User: The target is a stress-response A/B barrel domain-containing protein from Legionellaceae: MINHVVVLKFKLNLAESDINSALNQLGNLQEIIPSIKNFSCGSNCSPEQLNKGFTHAFVMTFDDLKGRDLYLEHPEHKRIATEVLVPMLENGLESVVVIDYQSK

The starting nanobody is: QVQLQESGGGLVQAGGSLRLSCAASGRTFLIYTMGWFRQAPGTEREFVAAIRPFDGSTYYADSVKGRFTISIDKAKNTVYLQMNSLKPEDTAVYYCAAALGNDIREKVDYWGQGTQVTVSS

Structure prediction before any mutation:
């Protein structure tokens, strides 16, 4: 199983409802991209003060690397990422951290 | 890794036009902020133009405003620089550039190899 973990630094002046709407658009891709097996997202609630200004995260899961690549290359993923999410970030792709890992 | 390949450079008379192209290759899933820089012999590399694909906003150096136009083909991840009313002072090696952040003038993450533009008087 492949875990696609994305941590995001949204602009400070955005309403939480707008951020949730944008993240929900990604989650709704499960309806058209069968390789997405699970989606979760949320705002940082860590008390440790180690988020380094990053405010939200989401996780998608896939059975394998091919399923992960089908998501990444999908036109609707690219559209949402480029036209919805990136404009909401503090500094473009500098405000994105991505880790993909295989579950043990 | 992103690789940037420029094309379209050459020799042109003053007052003429030239169109540069830059194609990104490699495994690129998102579109970067793209731009052009130039370097004449004995000078520092200077900013020319940039475009952000997410809102289409463009930025130009004062020396090229009104003469140069940057554009992007998002589907091909290719950026263009249309250069009109060329002057001998525009003679330089032109470099394609890509940035992770919004302001490519602050930090360039990837450079192309450059293409020579020579404007004769």
């Amino acid at each position: 199983m492949i875990n696609h973990v994305v941590v995001l630094k949204f602009k400070l002046n955005l309403a939480e409802s707008d951020i949730n709407s944008a993240l929900n658009q990604l989650g709704n891709l499960q309806e058209i991209i069968p390789s997405i097996k699970n989606f979760s997202c949320g705002s940082n609630c860590s008390p440790e003060q180690l988020n380094k200004g990053f405010t939200h995260a989401f996780v998608m899961t896939f059975d394998d690397l091919k399923g992960r690549d089908l998501y990444l290359e999908h036109p609707e993923h690219k559209r949402i990422a480029t036209e919805v999410l990136v404009p909401m970030l503090e500094n473009g792709l500098e405000s994105v951290v991505v880790i993909d890992y295989q579950s043990k | 890794q992103v690789q940037l390949q420029e094309s379209g450079g050459g020799l042109v008379q003053a007052g003429g036009s030239l169109r540069l192209s830059c194609a990104a290759s490699g495994r690129t899933f998102l579109i970067y902020t793209m731009g052009w820089f130039r370097q004449a012999p004995g000078t520092e590399r200077e900013f020319v133009a940039a475009i952000r694909p997410f809102d289409g906003s463009t930025y130009y150096a004062d020396s090229v405003k009104g003469r140069f136009t940057i554009s992007i083909d998002k589907a091909k991840n290719t950026v263009y620089l249309q250069m009109n009313s060329l002057k001998p002072e525009d003679t330089a090696v032109y470099y394609c550039a890509a940035a992770l952040g919004n302001d490519i003038r602050e930090k360039v993450d990837y450079w192309g190899q450059g293409t020579q533009v020579t404007v004769s008087s």

Where do they meet?

Advisor: At target helices and a loop, mainly from Thr82 to Glu94. Numbering is sequential along each chain, not by an antibody scheme. The binder's CDR1 touches target Leu93 and reaches Asp69, Leu72 and Glu73. CDR2 rests on Thr82 and Pro87, and CDR3 runs along Asn91 to Glu94. Every structure and outcome here comes from computation, not experiment.

User: Would swapping binder tyrosine 32 to valine and phenylalanine 54 to tyrosine weaken binding?

Advisor: No, it is predicted to bind better. In CDR1, Tyr32 touches only target Leu93, whereas Val32 meets Val86, Gly92 and Leu93, suggesting that a compact side chain fits this nonpolar patch. In CDR2, Tyr54 keeps target Pro87 and trades Thr82 for Val86. Either swap could drive the gain, which comes despite binder Arg27 losing its salt bridge to Asp69 and binder Phe29 leaving Leu72 and Glu73. This design becomes the reference, the base for further swaps.

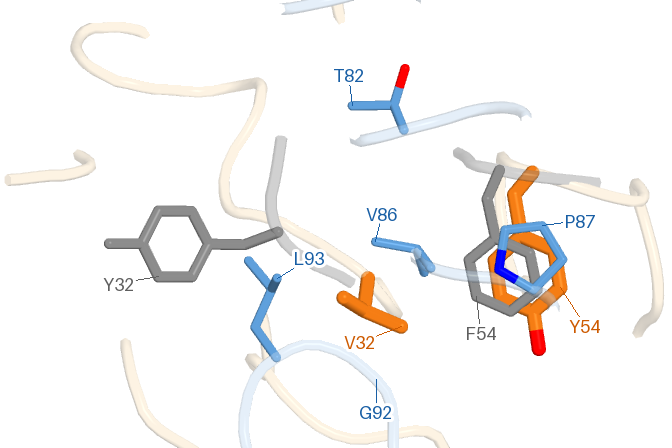
Tyrosine 32 to valine and phenylalanine 54 to tyrosine, with old side chains gray, new ones orange, and target Thr82, Val86, Pro87, Gly92 and Leu93 blue. Each close-up shows one of several predicted models, with close polar atoms joined by dashes; some don't hold up in repeat predictions, and the text doesn't count them.

User: Does the design with leucine 30 to asparagine and glycine 101 to alanine bind less well than the reference?

Advisor: Yes, far less well in the prediction. In the reference, binder Leu30 lies against target Leu93, and Gly101 in CDR3 grazes Asn91 and Glu94. The new design has no reliable placement, so a lost hydrophobic contact or a crowded loop is only a possible explanation.

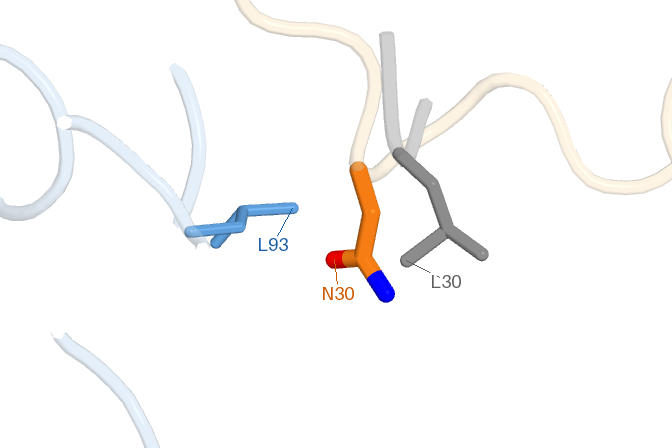
Leucine 30 to asparagine beside target Leu93, overlaid on the earlier design's pose.

User: Quick sanity check on leucine 30 to methionine with asparagine 102 to aspartate: gain, loss, or wash?

Advisor: A large predicted loss. Met30 still touches target Leu93, and binder Phe29 gains Thr82. In CDR3, Asp102 keeps its contacts with target Asn91 but loses the hydrogen bond to Glu90's backbone. Aspartate lacks asparagine's side-chain donor and brings negative charge to an acidic stretch, which may explain part of the drop.

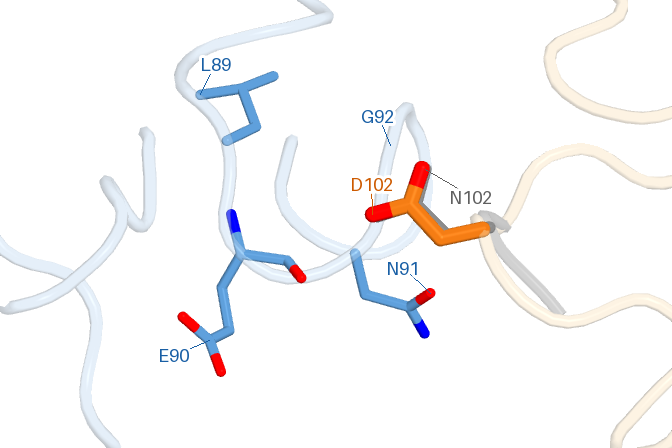
Asparagine 102 to aspartate beside target Leu89, Glu90, Asn91 and Gly92.

User: Say whether leucine 30 to tyrosine with valine 32 to serine raises binding.

Advisor: It doesn't; predicted binding falls sharply. Both original CDR1 residues touch target Leu93, and Val32 also meets Val86 and Gly92. A bulky ring and a small polar group plausibly suit that patch poorly, but the new complex is too uncertain to show it.

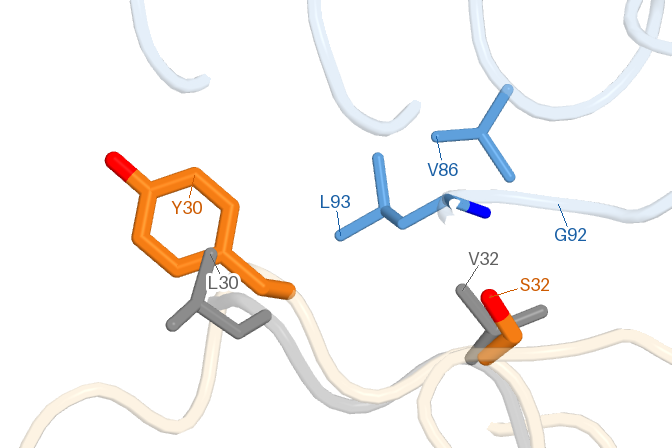
Leucine 30 to tyrosine and valine 32 to serine, overlaid on the earlier pose near target Val86, Gly92 and Leu93.

User: Would the design with asparagine 102 to glutamate and aspartate 109 to phenylalanine bind less well?

Advisor: Yes, it is expected to. Glu102 holds target Asn91 but loses the bond to Glu90's backbone. In CDR3, Phe109 rests against target Glu94 and removes a nearby negative charge, which sounds helpful. However, binder Lys107 loses its salt bridge to Glu94, and binder Leu100 stops packing against Leu93. These losses may outweigh any relief.

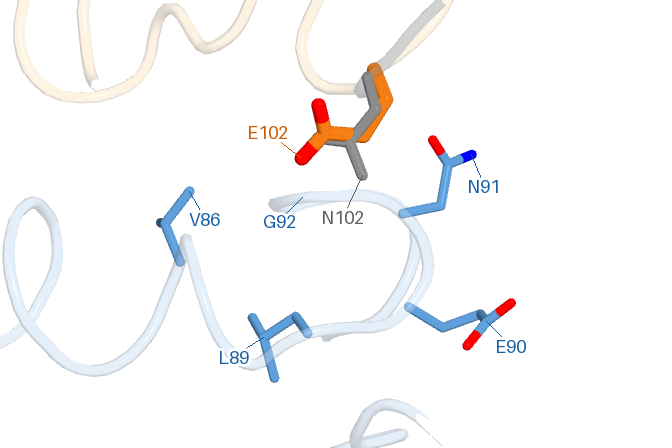
Asparagine 102 to glutamate with target Val86 and Leu89 through Gly92.

User: Does swapping tyrosine 54 to phenylalanine and asparagine 102 to glutamine weaken binding?

Advisor: Yes, modelled binding is much weaker. The reference has Tyr54 on target Val86 and Pro87, and Asn102 bonded to Glu90 and Asn91. Glutamine's extra carbon could carry its amide out of position, but no trustworthy pose emerges, and the missing hydroxyl at binder position 54 may also matter.

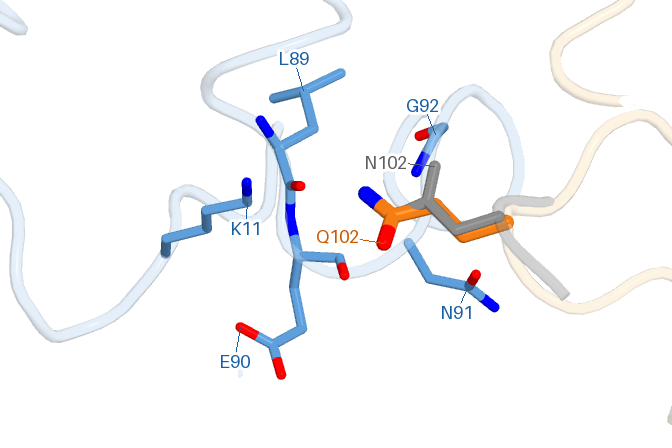
Asparagine 102 to glutamine, overlaid on the earlier pose near target Lys11 and Leu89 through Gly92.

User: Valine 32 to tyrosine with asparagine 102 to alanine: gain, loss, or wash?

Advisor: A large computed loss. Alanine cannot make Asn102's side-chain hydrogen bond to the target loop, and tyrosine returns bulk where Val32 fits against target Val86, Gly92 and Leu93. Either could hurt, though the new contacts cannot be assigned with confidence.

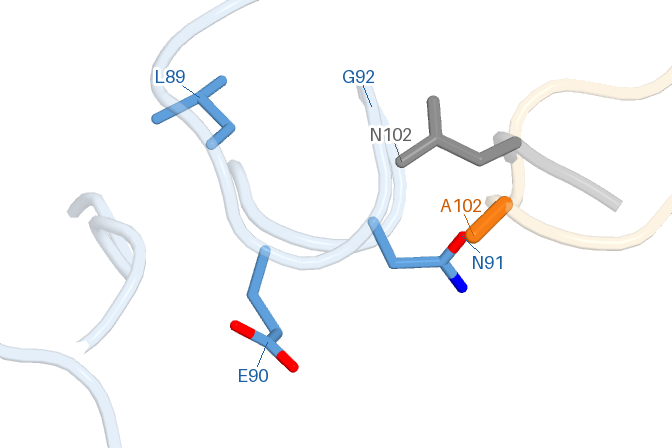
Asparagine 102 to alanine, overlaid on the earlier pose beside target Leu89 through Gly92.

User: Say whether valine 32 to tyrosine with glycine 101 to asparagine raises binding.

Advisor: It doesn't; it is predicted to lower it greatly. Binder Gly101 only brushes target Asn91 and Glu94, so its value may lie in its small size or backbone freedom. Tyr32 may also forfeit valine's fit near target Val86. Without a dependable pose, both remain inferences.

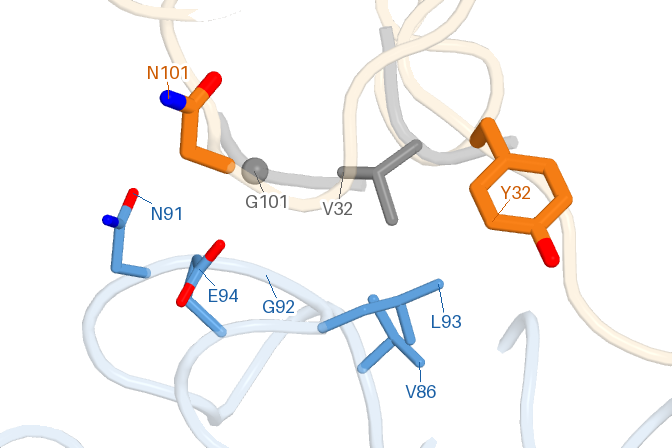
Valine 32 to tyrosine and glycine 101 to asparagine with target Val86 and Asn91 through Glu94.

User: Would phenylalanine 29 to tryptophan with aspartate 109 to histidine bind less well than the reference?

Advisor: No, it is predicted to bind better. In CDR1, Trp29 lies against target Lys78, as Phe29 does in the reference. His109 replaces a like-charge approach to target Glu94 with a hydrogen bond and packing, although binder Lys107 loses its salt bridge there. Better chemistry opposite Glu94 is a plausible cause, but the larger ring at 29 may contribute. Both swaps enter the reference.

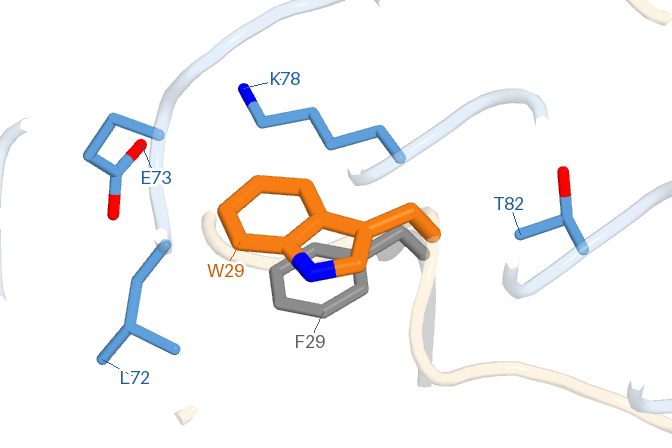
Phenylalanine 29 to tryptophan among target Leu72, Glu73, Lys78 and Thr82.

User: Does the design with threonine 33 to alanine, leucine 100 to arginine and glutamate 106 to aspartate bind less well?

Advisor: No, its computed binding is better. In CDR3, Arg100 keeps the backbone-to-backbone hydrogen bond with target Leu93, gives up leucine's packing there, and forms a salt bridge with Glu94. Binder Asn102 also gains a bond to Gly92's backbone. Position 33 in CDR1 has no steady contact either way, and 106 in CDR3 loses only a glancing touch on target Asn91. The charge pair is the likeliest explanation, though it is not isolated. All three swaps carry forward into the reference.

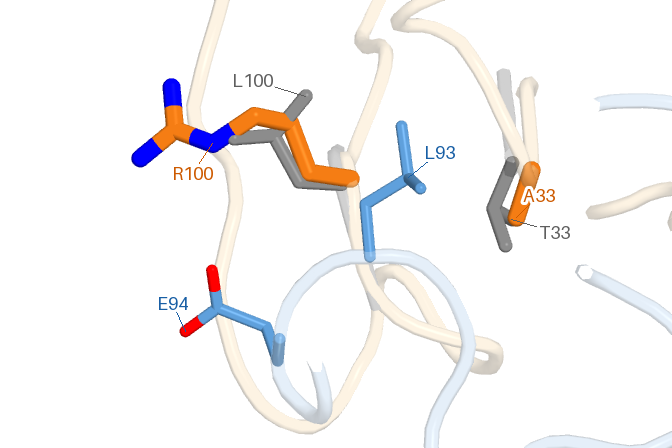
Leucine 100 to arginine and threonine 33 to alanine with target Leu93 and Glu94.

User: Quick check on glycine 101 to arginine with histidine 109 to asparagine: gain, loss, or wash?

Advisor: A large loss in the prediction. Arg101 packs against target Glu94 and forms a salt bridge with it, but binder Arg100 loses its own, and Asn109 keeps neither of histidine's contacts. The added arginine appears to displace an existing partner of Glu94 instead of reinforcing it.

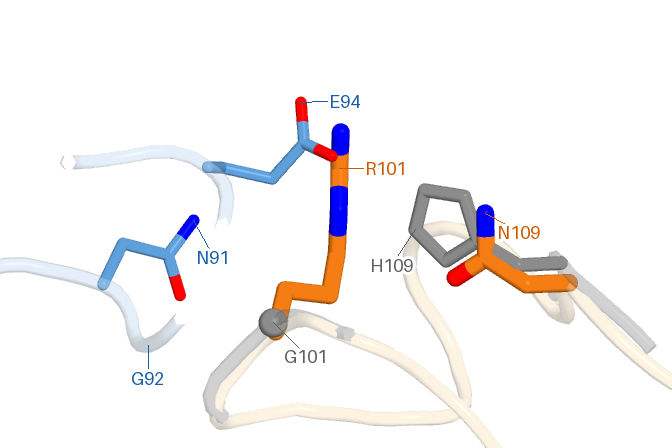
Glycine 101 to arginine and histidine 109 to asparagine near target Asn91, Gly92 and Glu94.

User: Say whether tryptophan 29 to aspartate with leucine 30 to valine raises binding.

Advisor: It doesn't; expected binding drops steeply. In the reference, Trp29 spans target Glu73 and Lys78, while Leu30 meets Leu93. Aspartate removes the broad ring and could repel Glu73, and valine may be too short for Leu93. The binder's placement is too doubtful to confirm either idea.

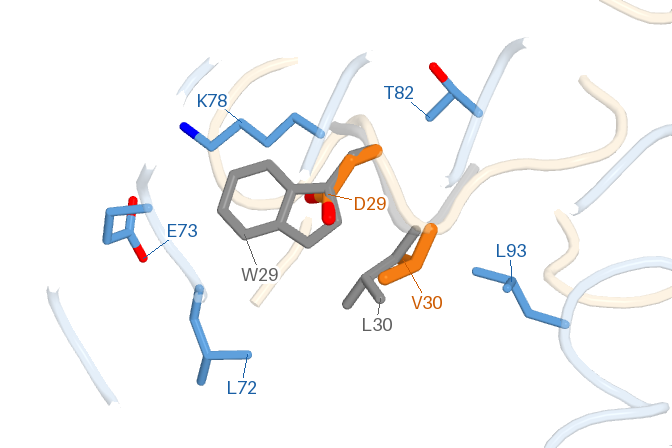
Tryptophan 29 to aspartate and leucine 30 to valine, overlaid on the earlier pose near target Glu73, Lys78 and Leu93.

User: Would arginine 27 to leucine, leucine 30 to tyrosine and tyrosine 54 to leucine weaken binding?

Advisor: Yes, by a wide predicted margin. In CDR1, Leu27 loses arginine's faint touch on target Glu73, Tyr30 still meets Leu93, and Trp29 trades Glu73 for His77. In CDR2, Leu54 keeps target Pro87 but loses Val86. Thinner coverage of that helix and a shifted CDR1 could both contribute.

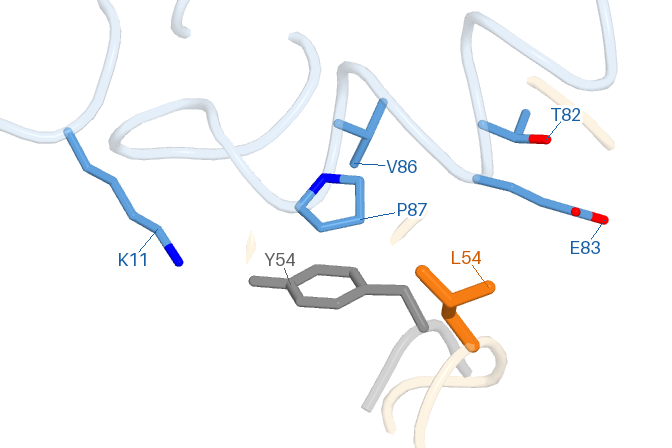
Tyrosine 54 to leucine with target Lys11, Thr82, Glu83, Val86 and Pro87.

User: Does leucine 30 to tyrosine with asparagine 102 to serine bind less well than the reference?

Advisor: Yes, less well as modelled. Tyr30 keeps the contact with target Leu93. Ser102 retains hydrogen bonds to target Asn91 and Gly92, but loses the bond to Glu90 and the packing against Asn91. Serine seems to do only part of asparagine's job, though tyrosine may share the blame.

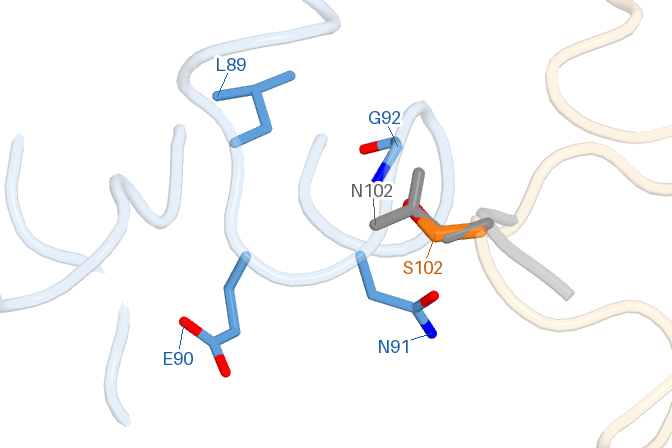
Asparagine 102 to serine beside target Leu89, Glu90, Asn91 and Gly92.

User: Tryptophan 29 to phenylalanine with arginine 100 to leucine: gain, loss, or wash?

Advisor: A large predicted loss. Phe29 keeps target Lys78 but exchanges Glu73 for Thr82. Leu100 preserves the backbone bond to target Leu93 and loses the salt bridge to Glu94. This suggests that the larger ring, the positive charge or both matter.

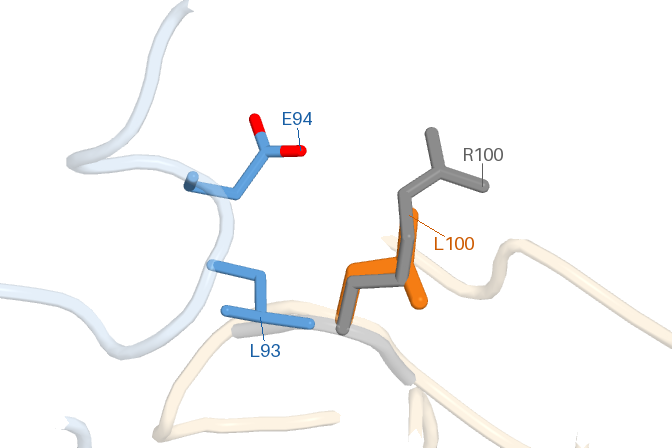
Arginine 100 to leucine beside target Leu93 and Glu94.

User: Say whether tyrosine 54 to phenylalanine with arginine 100 to asparagine raises binding.

Advisor: It doesn't; it lowers computed binding. Phe54 covers target Val86 and Pro87 as tyrosine does. Asn100 keeps the backbone bond to target Leu93 but cannot form the salt bridge with Glu94. That points toward the lost charge, without excluding a role for tyrosine's hydroxyl.

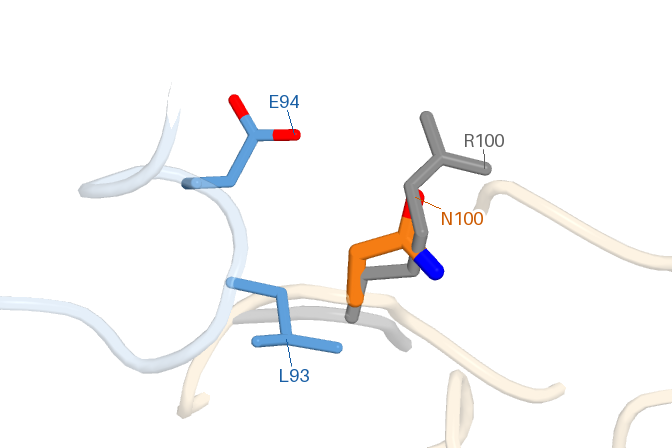
Arginine 100 to asparagine beside target Leu93 and Glu94.

User: Which design is best overall?

Advisor: The reference carrying Trp29, Val32, Ala33, Tyr54, Arg100, Asp106 and His109. It is predicted to bind far better than the start, with a confidently modelled interface.

Its sequence is: QVQLQESGGGLVQAGGSLRLSCAASGRTWLIVAMGWFRQAPGTEREFVAAIRPYDGSTYYADSVKGRFTISIDKAKNTVYLQMNSLKPEDTAVYYCAAARGNDIRDKVHYWGQGTQVTVSS

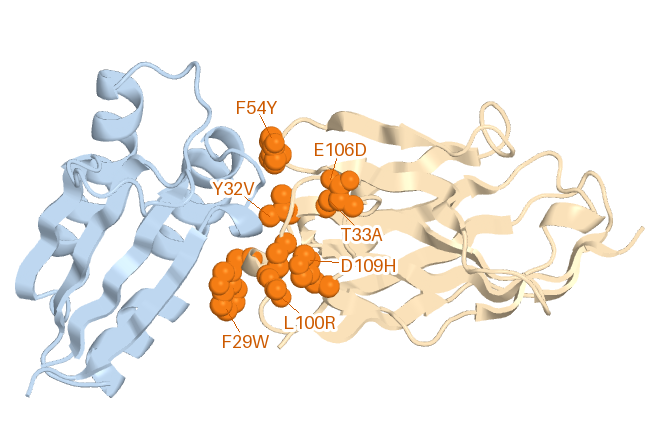
The whole final complex, with the target pale blue, the binder pale orange, and side chains that differ from the start as orange spheres.

User: What does this target want from a binder?

Advisor: The predictions favor aliphatic side chains around target Leu93, supplied by binder Leu30 and Val32, and aromatic rings on the helices: Trp29 against Glu73 and Lys78, and Tyr54 against Val86 and Pro87. In CDR3, they favor Asn102 hydrogen bonding along target Glu90 to Gly92, glycine at 101, and a backbone bond from position 100 to Leu93. Target Glu94 is best matched by positive Arg100 and hydrogen-bonding His109.

They disfavor designs that replace binder Leu30, Gly101 or Asn102, even conservatively, put acidic side chains near the target's glutamates, or strip Glu94 of Arg100 or His109. Because every design combines swaps, these preferences are firmer for the combinations than for any single residue.